The target is glutaredoxin-1.

Target sequence: MSAKTFVDGLLKSHKVVVFSKSYCPYCHKARAALESQNIKPGAMEWVEIDNRPDCSEIQDYLQSITGARSVPRVFINQKFFGGGDDTAAAAKNGKLAQLLKEAQAI

Starting binder sequence: DPLLNALRDLYAQPGVSKSQVLDKINEAQDKVLDEQKAAILKKNAGASEKKKAALIKKLEERIFKKWTRFMIRLEALLAQQ

Predicted complex (target, then binder):
């Protein structure tokens, strides 16, 4: 399965998708922000890519669709939203809740 | 700290966003971790898969702690006007 097919399939089938590496503090920041939001069971797919054999291919594809290969890459309603700092800021100012409601993820 | 100062100077440039600075940090973190994982695996090529995995996990924990402290310092520095 290509990285494109894998990523696009997850984006199509989940309201929130996060591509993450377990050792990254900005990924932990994004997780805390999203966990504060009462996301419906099954609406979020959290993908740890750091131990996958296709990790680099996934990051290359993420770079082509978001402009960066860095993690986290947070998608809401099939659209790239931002990284960890963007997600945490949006939780504080209420924008994250608004986007999650629009996606019917909360 | 030379990396911290370089990132502050980058952020001071016109048109540079905080997200661009954070992307640079993420790239540096990934490179350091990949290089150090490769070194561990080379040094321990004869070790069991279980031992190699434990060494990598320990490295990841150290890297996470180091970059968490760096991130806190960077956030404080970038918050100054």
């Amino acid at each position: 399965m290509s990285a494109k097919t894998f990523v696009d399939g997850l984006l199509k089938s989940h309201k929130v998708v996060v591509f993450s590496k377990s050792y990254c503090p900005y990924c932990h920041k994004a997780r805390a922000a999203l966990e504060s939001q009462n996301i419906k069971p099954g609406a979020m797919e959290w993908v740890e890519i750091d131990n996958r054999p296709d990790c680099s291919e996934i990051q290359d594809y993420l770079q082509s669709i978001t402009g960066a290969r860095s993690v986290p890459r947070v998608f809401i309603n099939q659209k790239f939203f931002g990284g960890g700092d963007d997600t945490a800021a949006a939780a504080k100012n209420g924008k994250l809740a608004q986007l999650l409601k629009e996606a019917q993820a909360i | 700290d030379p990396l911290l100062n370089a990132l502050r100077d980058l952020y001071a440039q016109p048109g540079v966003s905080k997200s661009q600075v954070l992307d640079k940090i993420n790239e540096a973190q990934d490179k350091v971790l990949d290089e150090q994982k490769a070194a561990i695996l080379k040094k321990n090529a004869g070790a069991s898969e279980k031992k190699k995995a434990a060494l990598i996990k320990k490295l990841e924990e150290r890297i996470f702690k180091k970059w968490t402290r760096f991130m806190i310092r960077l956030e404080a520095l970038l918050a100054q006007q």

All structures and outcomes here are computed rather than measured, with each mutation's effect inferred from a predicted interface.

## Candidate 1: F64L

Problem: Is it true that F64L leaves predicted binding unaffected?

Solution: No, predicted binding drops. In the starting design, Phe64 on binder helix 3 rests against target Tyr23, Pro25 and His28. The leucine variant has no reliable modelled placement, so its contacts cannot explain the drop.

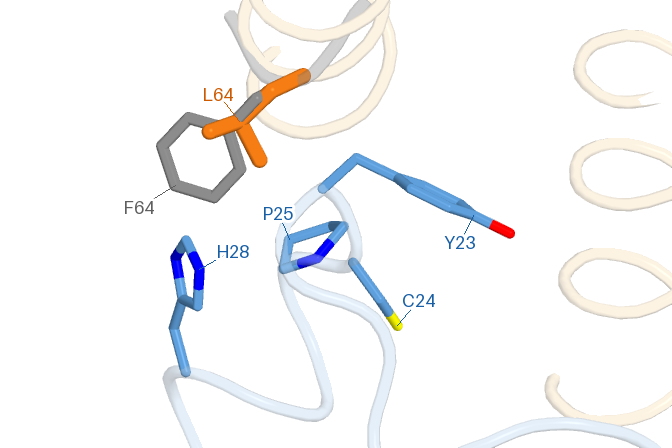
F64L near target Tyr23, Pro25 and His28, with the old side chain gray, the new one orange and target residues blue. Dashes in these pictures mark polar contacts in a single prediction; the text goes by what most predictions agree on, which may be fewer bonds.

## Candidate 2: D30P

Problem: Would ordering D30P give me a better predicted binder?

Solution: No, a far worse one is predicted. Asp30 on binder helix 2 forms a salt bridge with target Lys21 and a hydrogen bond to target Tyr23. Proline's side chain offers neither and may distort the helix, though this variant's placement is uncertain.

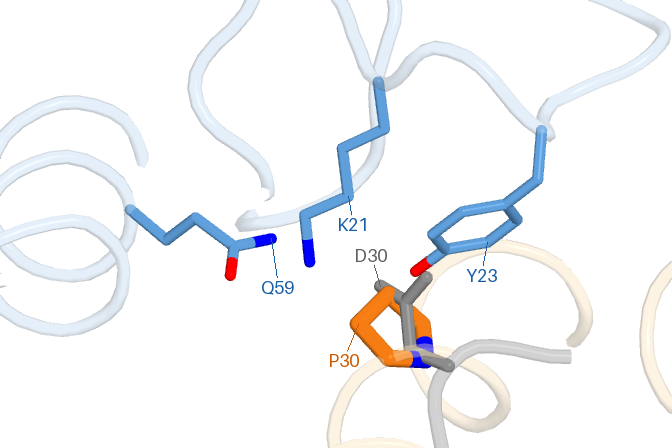
D30P near target Lys21, Tyr23 and Gln59.

## Candidate 3: F64R

Problem: What is the computed binding outcome of F64R?

Solution: Impaired binding is predicted. Arginine brings a charge to where the binder's ring meets target Tyr23, Pro25 and His28. Burying that charge may be costly, but no dependable arrangement emerges to confirm this.

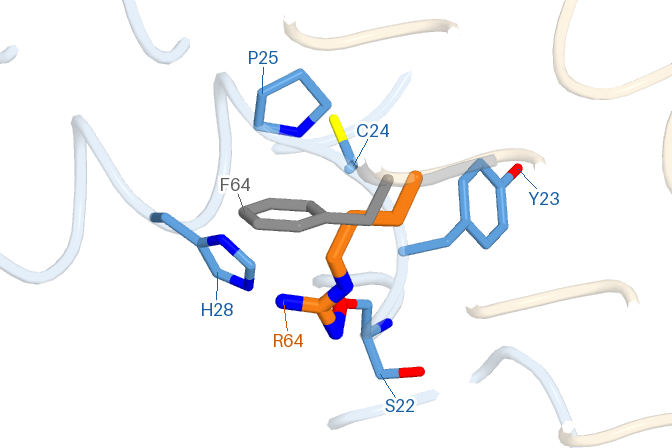
F64R near target Tyr23, Pro25 and His28.

## Candidate 4: D30W

Problem: Is the D30W variant predicted to be the better binder?

Solution: No, it is predicted worse. Bulky, neutral tryptophan cannot keep the salt bridge to target Lys21. Its own contacts are unresolved, but both replacements of binder Asp30 suggest that the small acid suits this spot.

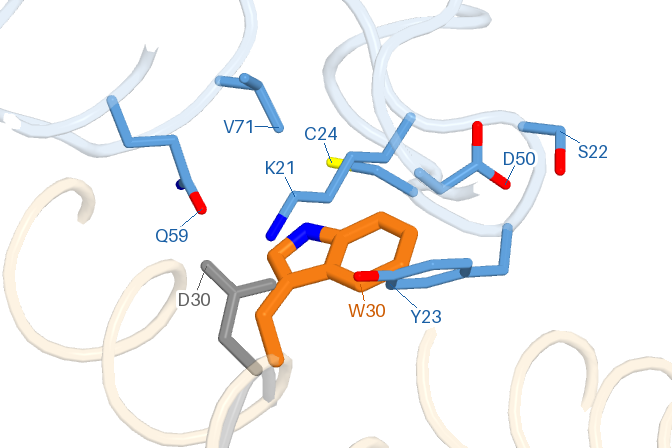
D30W laid onto the earlier design's pose, near target Lys21, Tyr23 and Gln59.

## Candidate 5: Q29R

Problem: Does Q29R leave modelled binding unaffected?

Solution: No, modelled binding drops sharply. Gln29 on binder helix 2 hydrogen-bonds to the backbone of target Tyr23. Arginine's length or charge may be unwelcome there, although the variant cannot be placed with confidence.

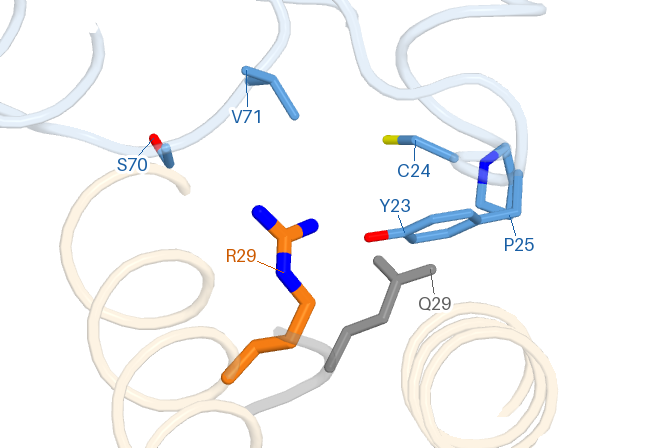
Q29R near target Tyr23, Cys24 and Pro25.

## Candidate 6: L33F

Problem: Would L33F give me a better predicted binder than the start?

Solution: Yes, a far better one is predicted. On binder helix 2, both leucine and phenylalanine lie against target Tyr23, but the aromatic ring plausibly covers it better. Binder Ile63 also reaches that tyrosine, while binder Glu60 leaves it and hydrogen-bonds to target Ser22 and Asn51. This candidate becomes the running best.

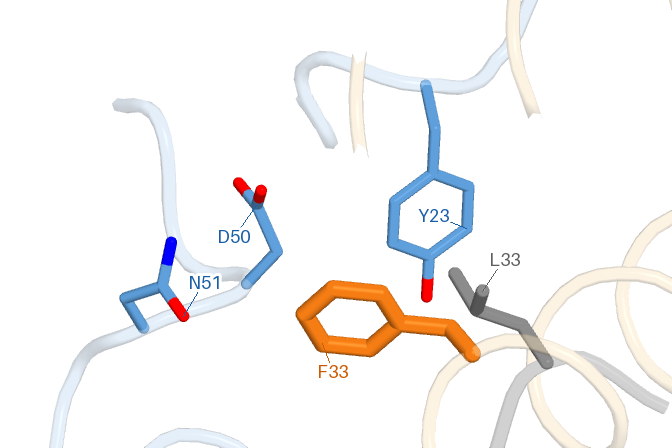
L33F near target Tyr23, Asp50 and Asn51.

## Candidate 7: D23L

Problem: How does D23L affect predicted binding?

Solution: Predicted binding is greatly impaired. Asp23 on binder helix 2 hydrogen-bonds to Ser70 in a target loop. Leucine still touches the serine but cannot bond to it, which suggests that this spot needs a polar partner.

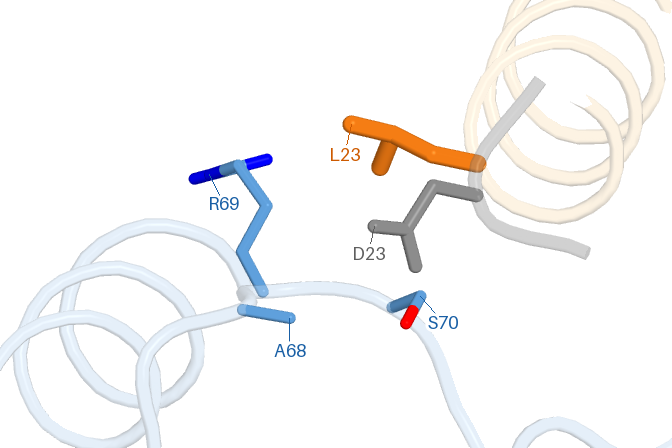
D23L near target Ala68, Arg69 and Ser70.

## Candidate 8: F64R with Phe33

Problem: With L33F in place, is F64R predicted to bind better?

Solution: No, it is predicted far worse. Binder Phe64 contacts target Tyr23, Cys24, Pro25 and His28, whereas arginine keeps only Tyr23 and His28. A long, charged side chain probably suits this largely nonpolar patch poorly.

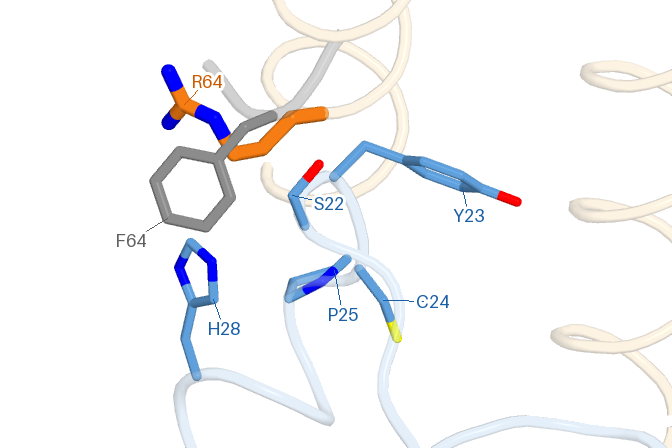
F64R near target Tyr23, Cys24, Pro25 and His28.

## Candidate 9: K18G

Problem: Is it true that K18G makes no difference to computed binding?

Solution: No, computed binding falls steeply. Lys18 on binder helix 2 lies against target Asp85 and forms a salt bridge with it. Glycine makes no lasting contact and may also loosen the helix. Binder Glu75 loses its hydrogen bond to target Tyr26 too.

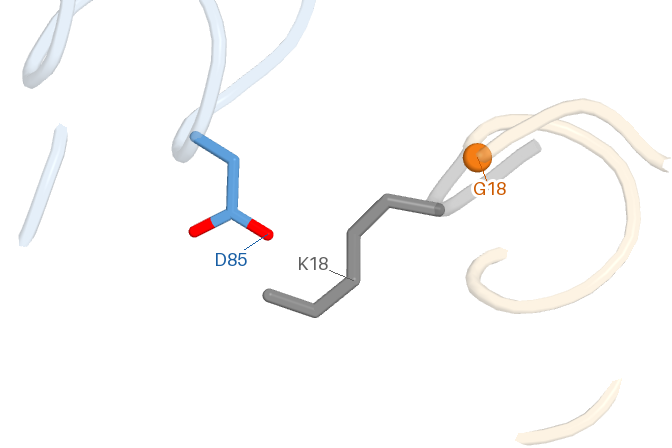
K18G near target Asp85.

## Candidate 10: E60Q

Problem: Should I expect a better binder from ordering E60Q?

Solution: Yes, a better binder is expected. Glu60 on binder helix 3 hydrogen-bonds to target Ser22 and Asn51 but sits near the target's negative Asp50. Neutral glutamine bonds to Asp50 and Asn51, apparently turning a repulsive neighbour into a partner. E60Q joins L33F in the running best.

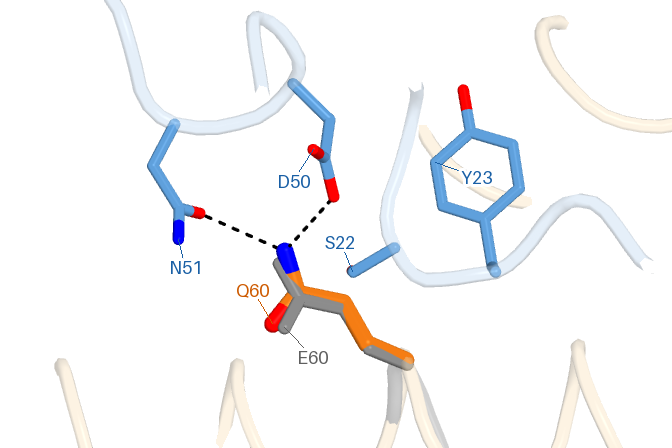
E60Q near target Ser22, Asp50 and Asn51.

## Candidate 11: L22A

Problem: What is the modelled binding outcome of L22A?

Solution: Modelled binding is impaired. Leu22 on binder helix 2 nestles against target Tyr26 and Asp85, and alanine seems too short to reach them. The salt bridge from binder Lys18 to Asp85 and the hydrogen bond from binder Glu75 to Tyr26 also disappear.

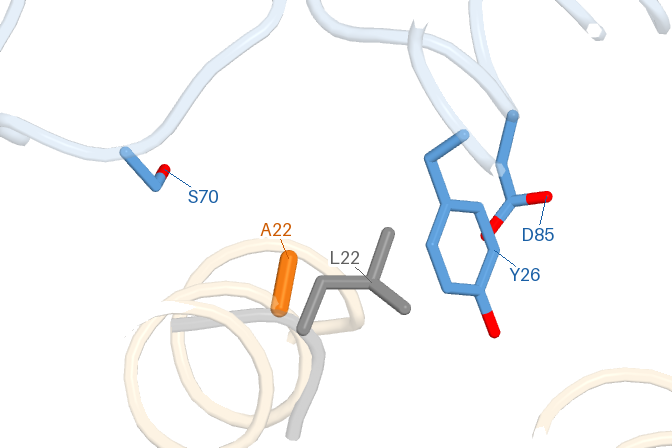
L22A near target Tyr26, Ser70 and Asp85.

## Candidate 12: E75R

Problem: Is E75R predicted to beat the running best?

Solution: No, it is predicted far worse. Glu75 on binder helix 3 touches and hydrogen-bonds to target Tyr26, despite lying near target Asp85. Arginine gives up those contacts and approaches target Lys29, which likely repels it. Binder Lys18 also loses its hold on Asp85.

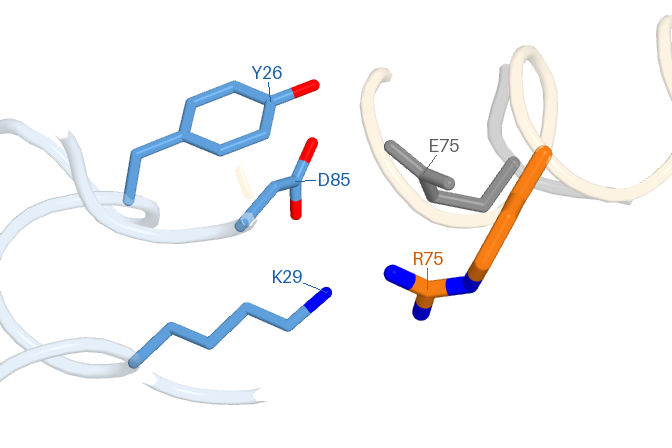
E75R near target Tyr26, Lys29 and Asp85.

## Candidate 13: I25F

Problem: Would I25F leave predicted binding unaffected?

Solution: No, predicted binding rises. Ile25 on binder helix 2 only grazes target Tyr26, while phenylalanine settles against target Pro25 and Tyr26, probably filling unused space. Binder Asp30 gains a hydrogen bond to target Gln59, and binder Met71 reaches target Lys29. I25F is carried forward.

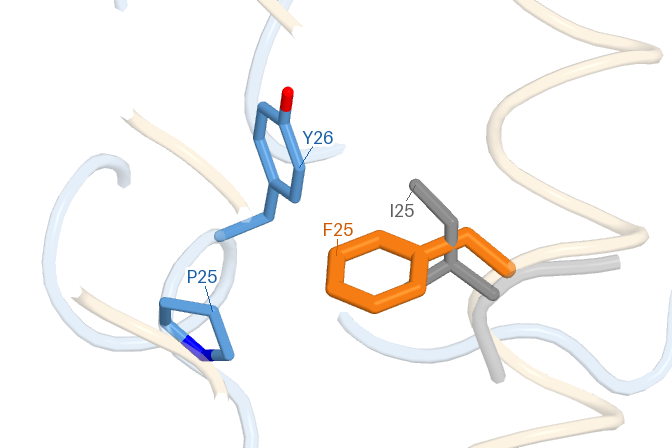
I25F near target Pro25 and Tyr26.

## Candidate 14: Q60W

Problem: Would ordering Q60W give me a better predicted binder than I have now?

Solution: No, a worse one is predicted. Binder Gln60 hydrogen-bonds to target Asp50 and Asn51, whereas tryptophan leans on target Ser22 and Tyr23. The added packing apparently does not repay the lost bonds.

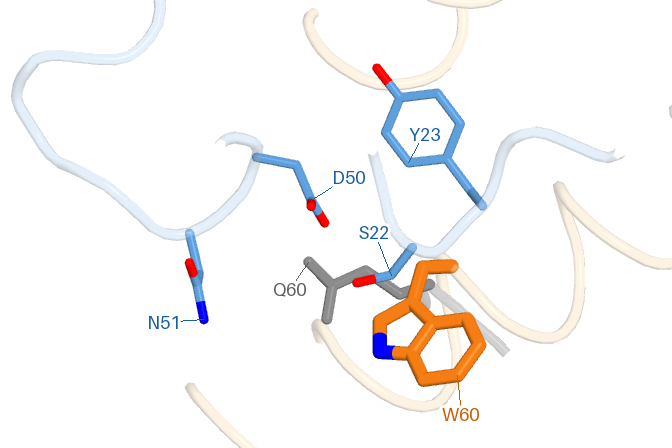
Q60W near target Ser22, Tyr23, Asp50 and Asn51.

## Candidate 15: Q29M

Problem: How does Q29M affect computed binding?

Solution: Computed binding is essentially unchanged. In the running best, binder Gln29 simply rests on target Tyr23. Methionine, also neutral and of similar size, keeps that contact and adds target Cys24, which binder Phe64 releases. The exchange may balance out, and Gln29 stays.

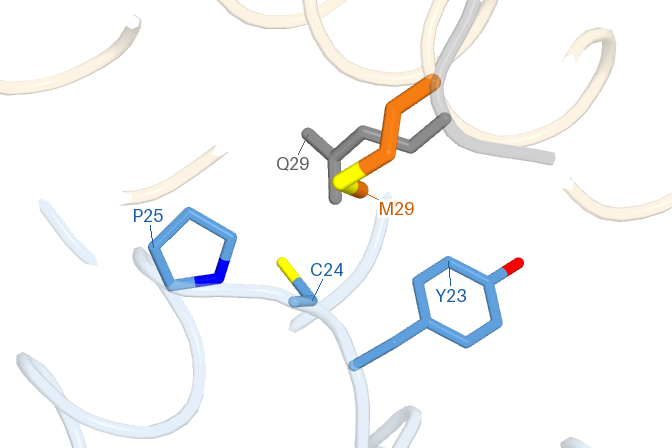
Q29M near target Tyr23, Cys24 and Pro25.

## Candidate 16: F64G

Problem: Is the F64G variant predicted to be the better binder?

Solution: No, it is predicted comparable, so binder Phe64 stays. Its ring contacts target Tyr23, Cys24, Pro25 and His28, while glycine merely brushes Tyr23. The contacts do not explain this tolerance. Perhaps leucine and arginine fit worse than an empty space, or the accumulated mutations make the ring dispensable.

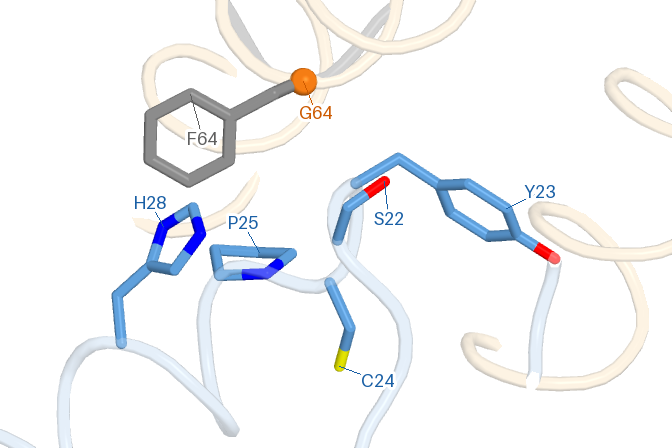
F64G near target Tyr23, Cys24, Pro25 and His28.

## The overall best

The best design carries L33F, E60Q and I25F. It is predicted to bind far better than the start, with a confidently modelled interface.

Final binder sequence: DPLLNALRDLYAQPGVSKSQVLDKFNEAQDKVFDEQKAAILKKNAGASEKKKAALIKKLQERIFKKWTRFMIRLEALLAQQ

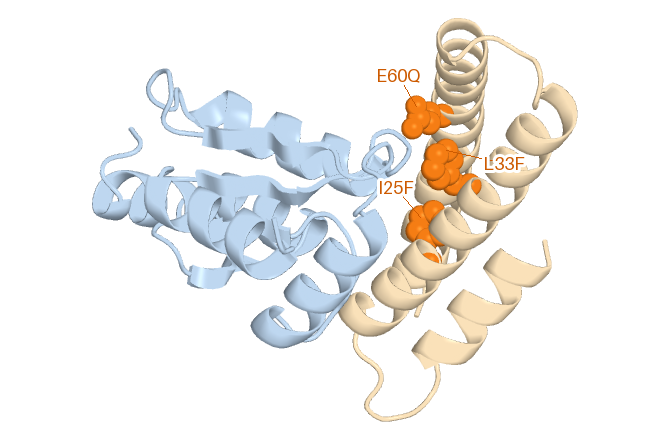
The final complex, with the target pale blue, the binder pale orange and the side chains changed by I25F, L33F and E60Q as orange spheres.

## What this target wants

The predictions favor aromatic rings at binder position 33, against target Tyr23, and position 25, against target Pro25 and Tyr26. They also prefer leucine's reach to alanine's at binder position 22. Binder Asn26, Ile63, Trp67 and Met71 contact the target too, but are untested.

Around that core, they favor matched polar partners: binder Lys18 with target Asp85, binder Asp23 with target Ser70, binder Asp30 with target Lys21, neutral binder Gln60 with target Asp50 and Asn51, and binder Glu75 with target Tyr26.

In the final binder, position 29 tolerates methionine and position 64 tolerates glycine, although leucine at 64 sets the starting design back. The predictions argue against arginine at binder positions 29, 64 and 75, proline at 30, trimming 18 or 22, and trading the hydrogen bonds at 23, 30 or 60 for hydrophobic bulk.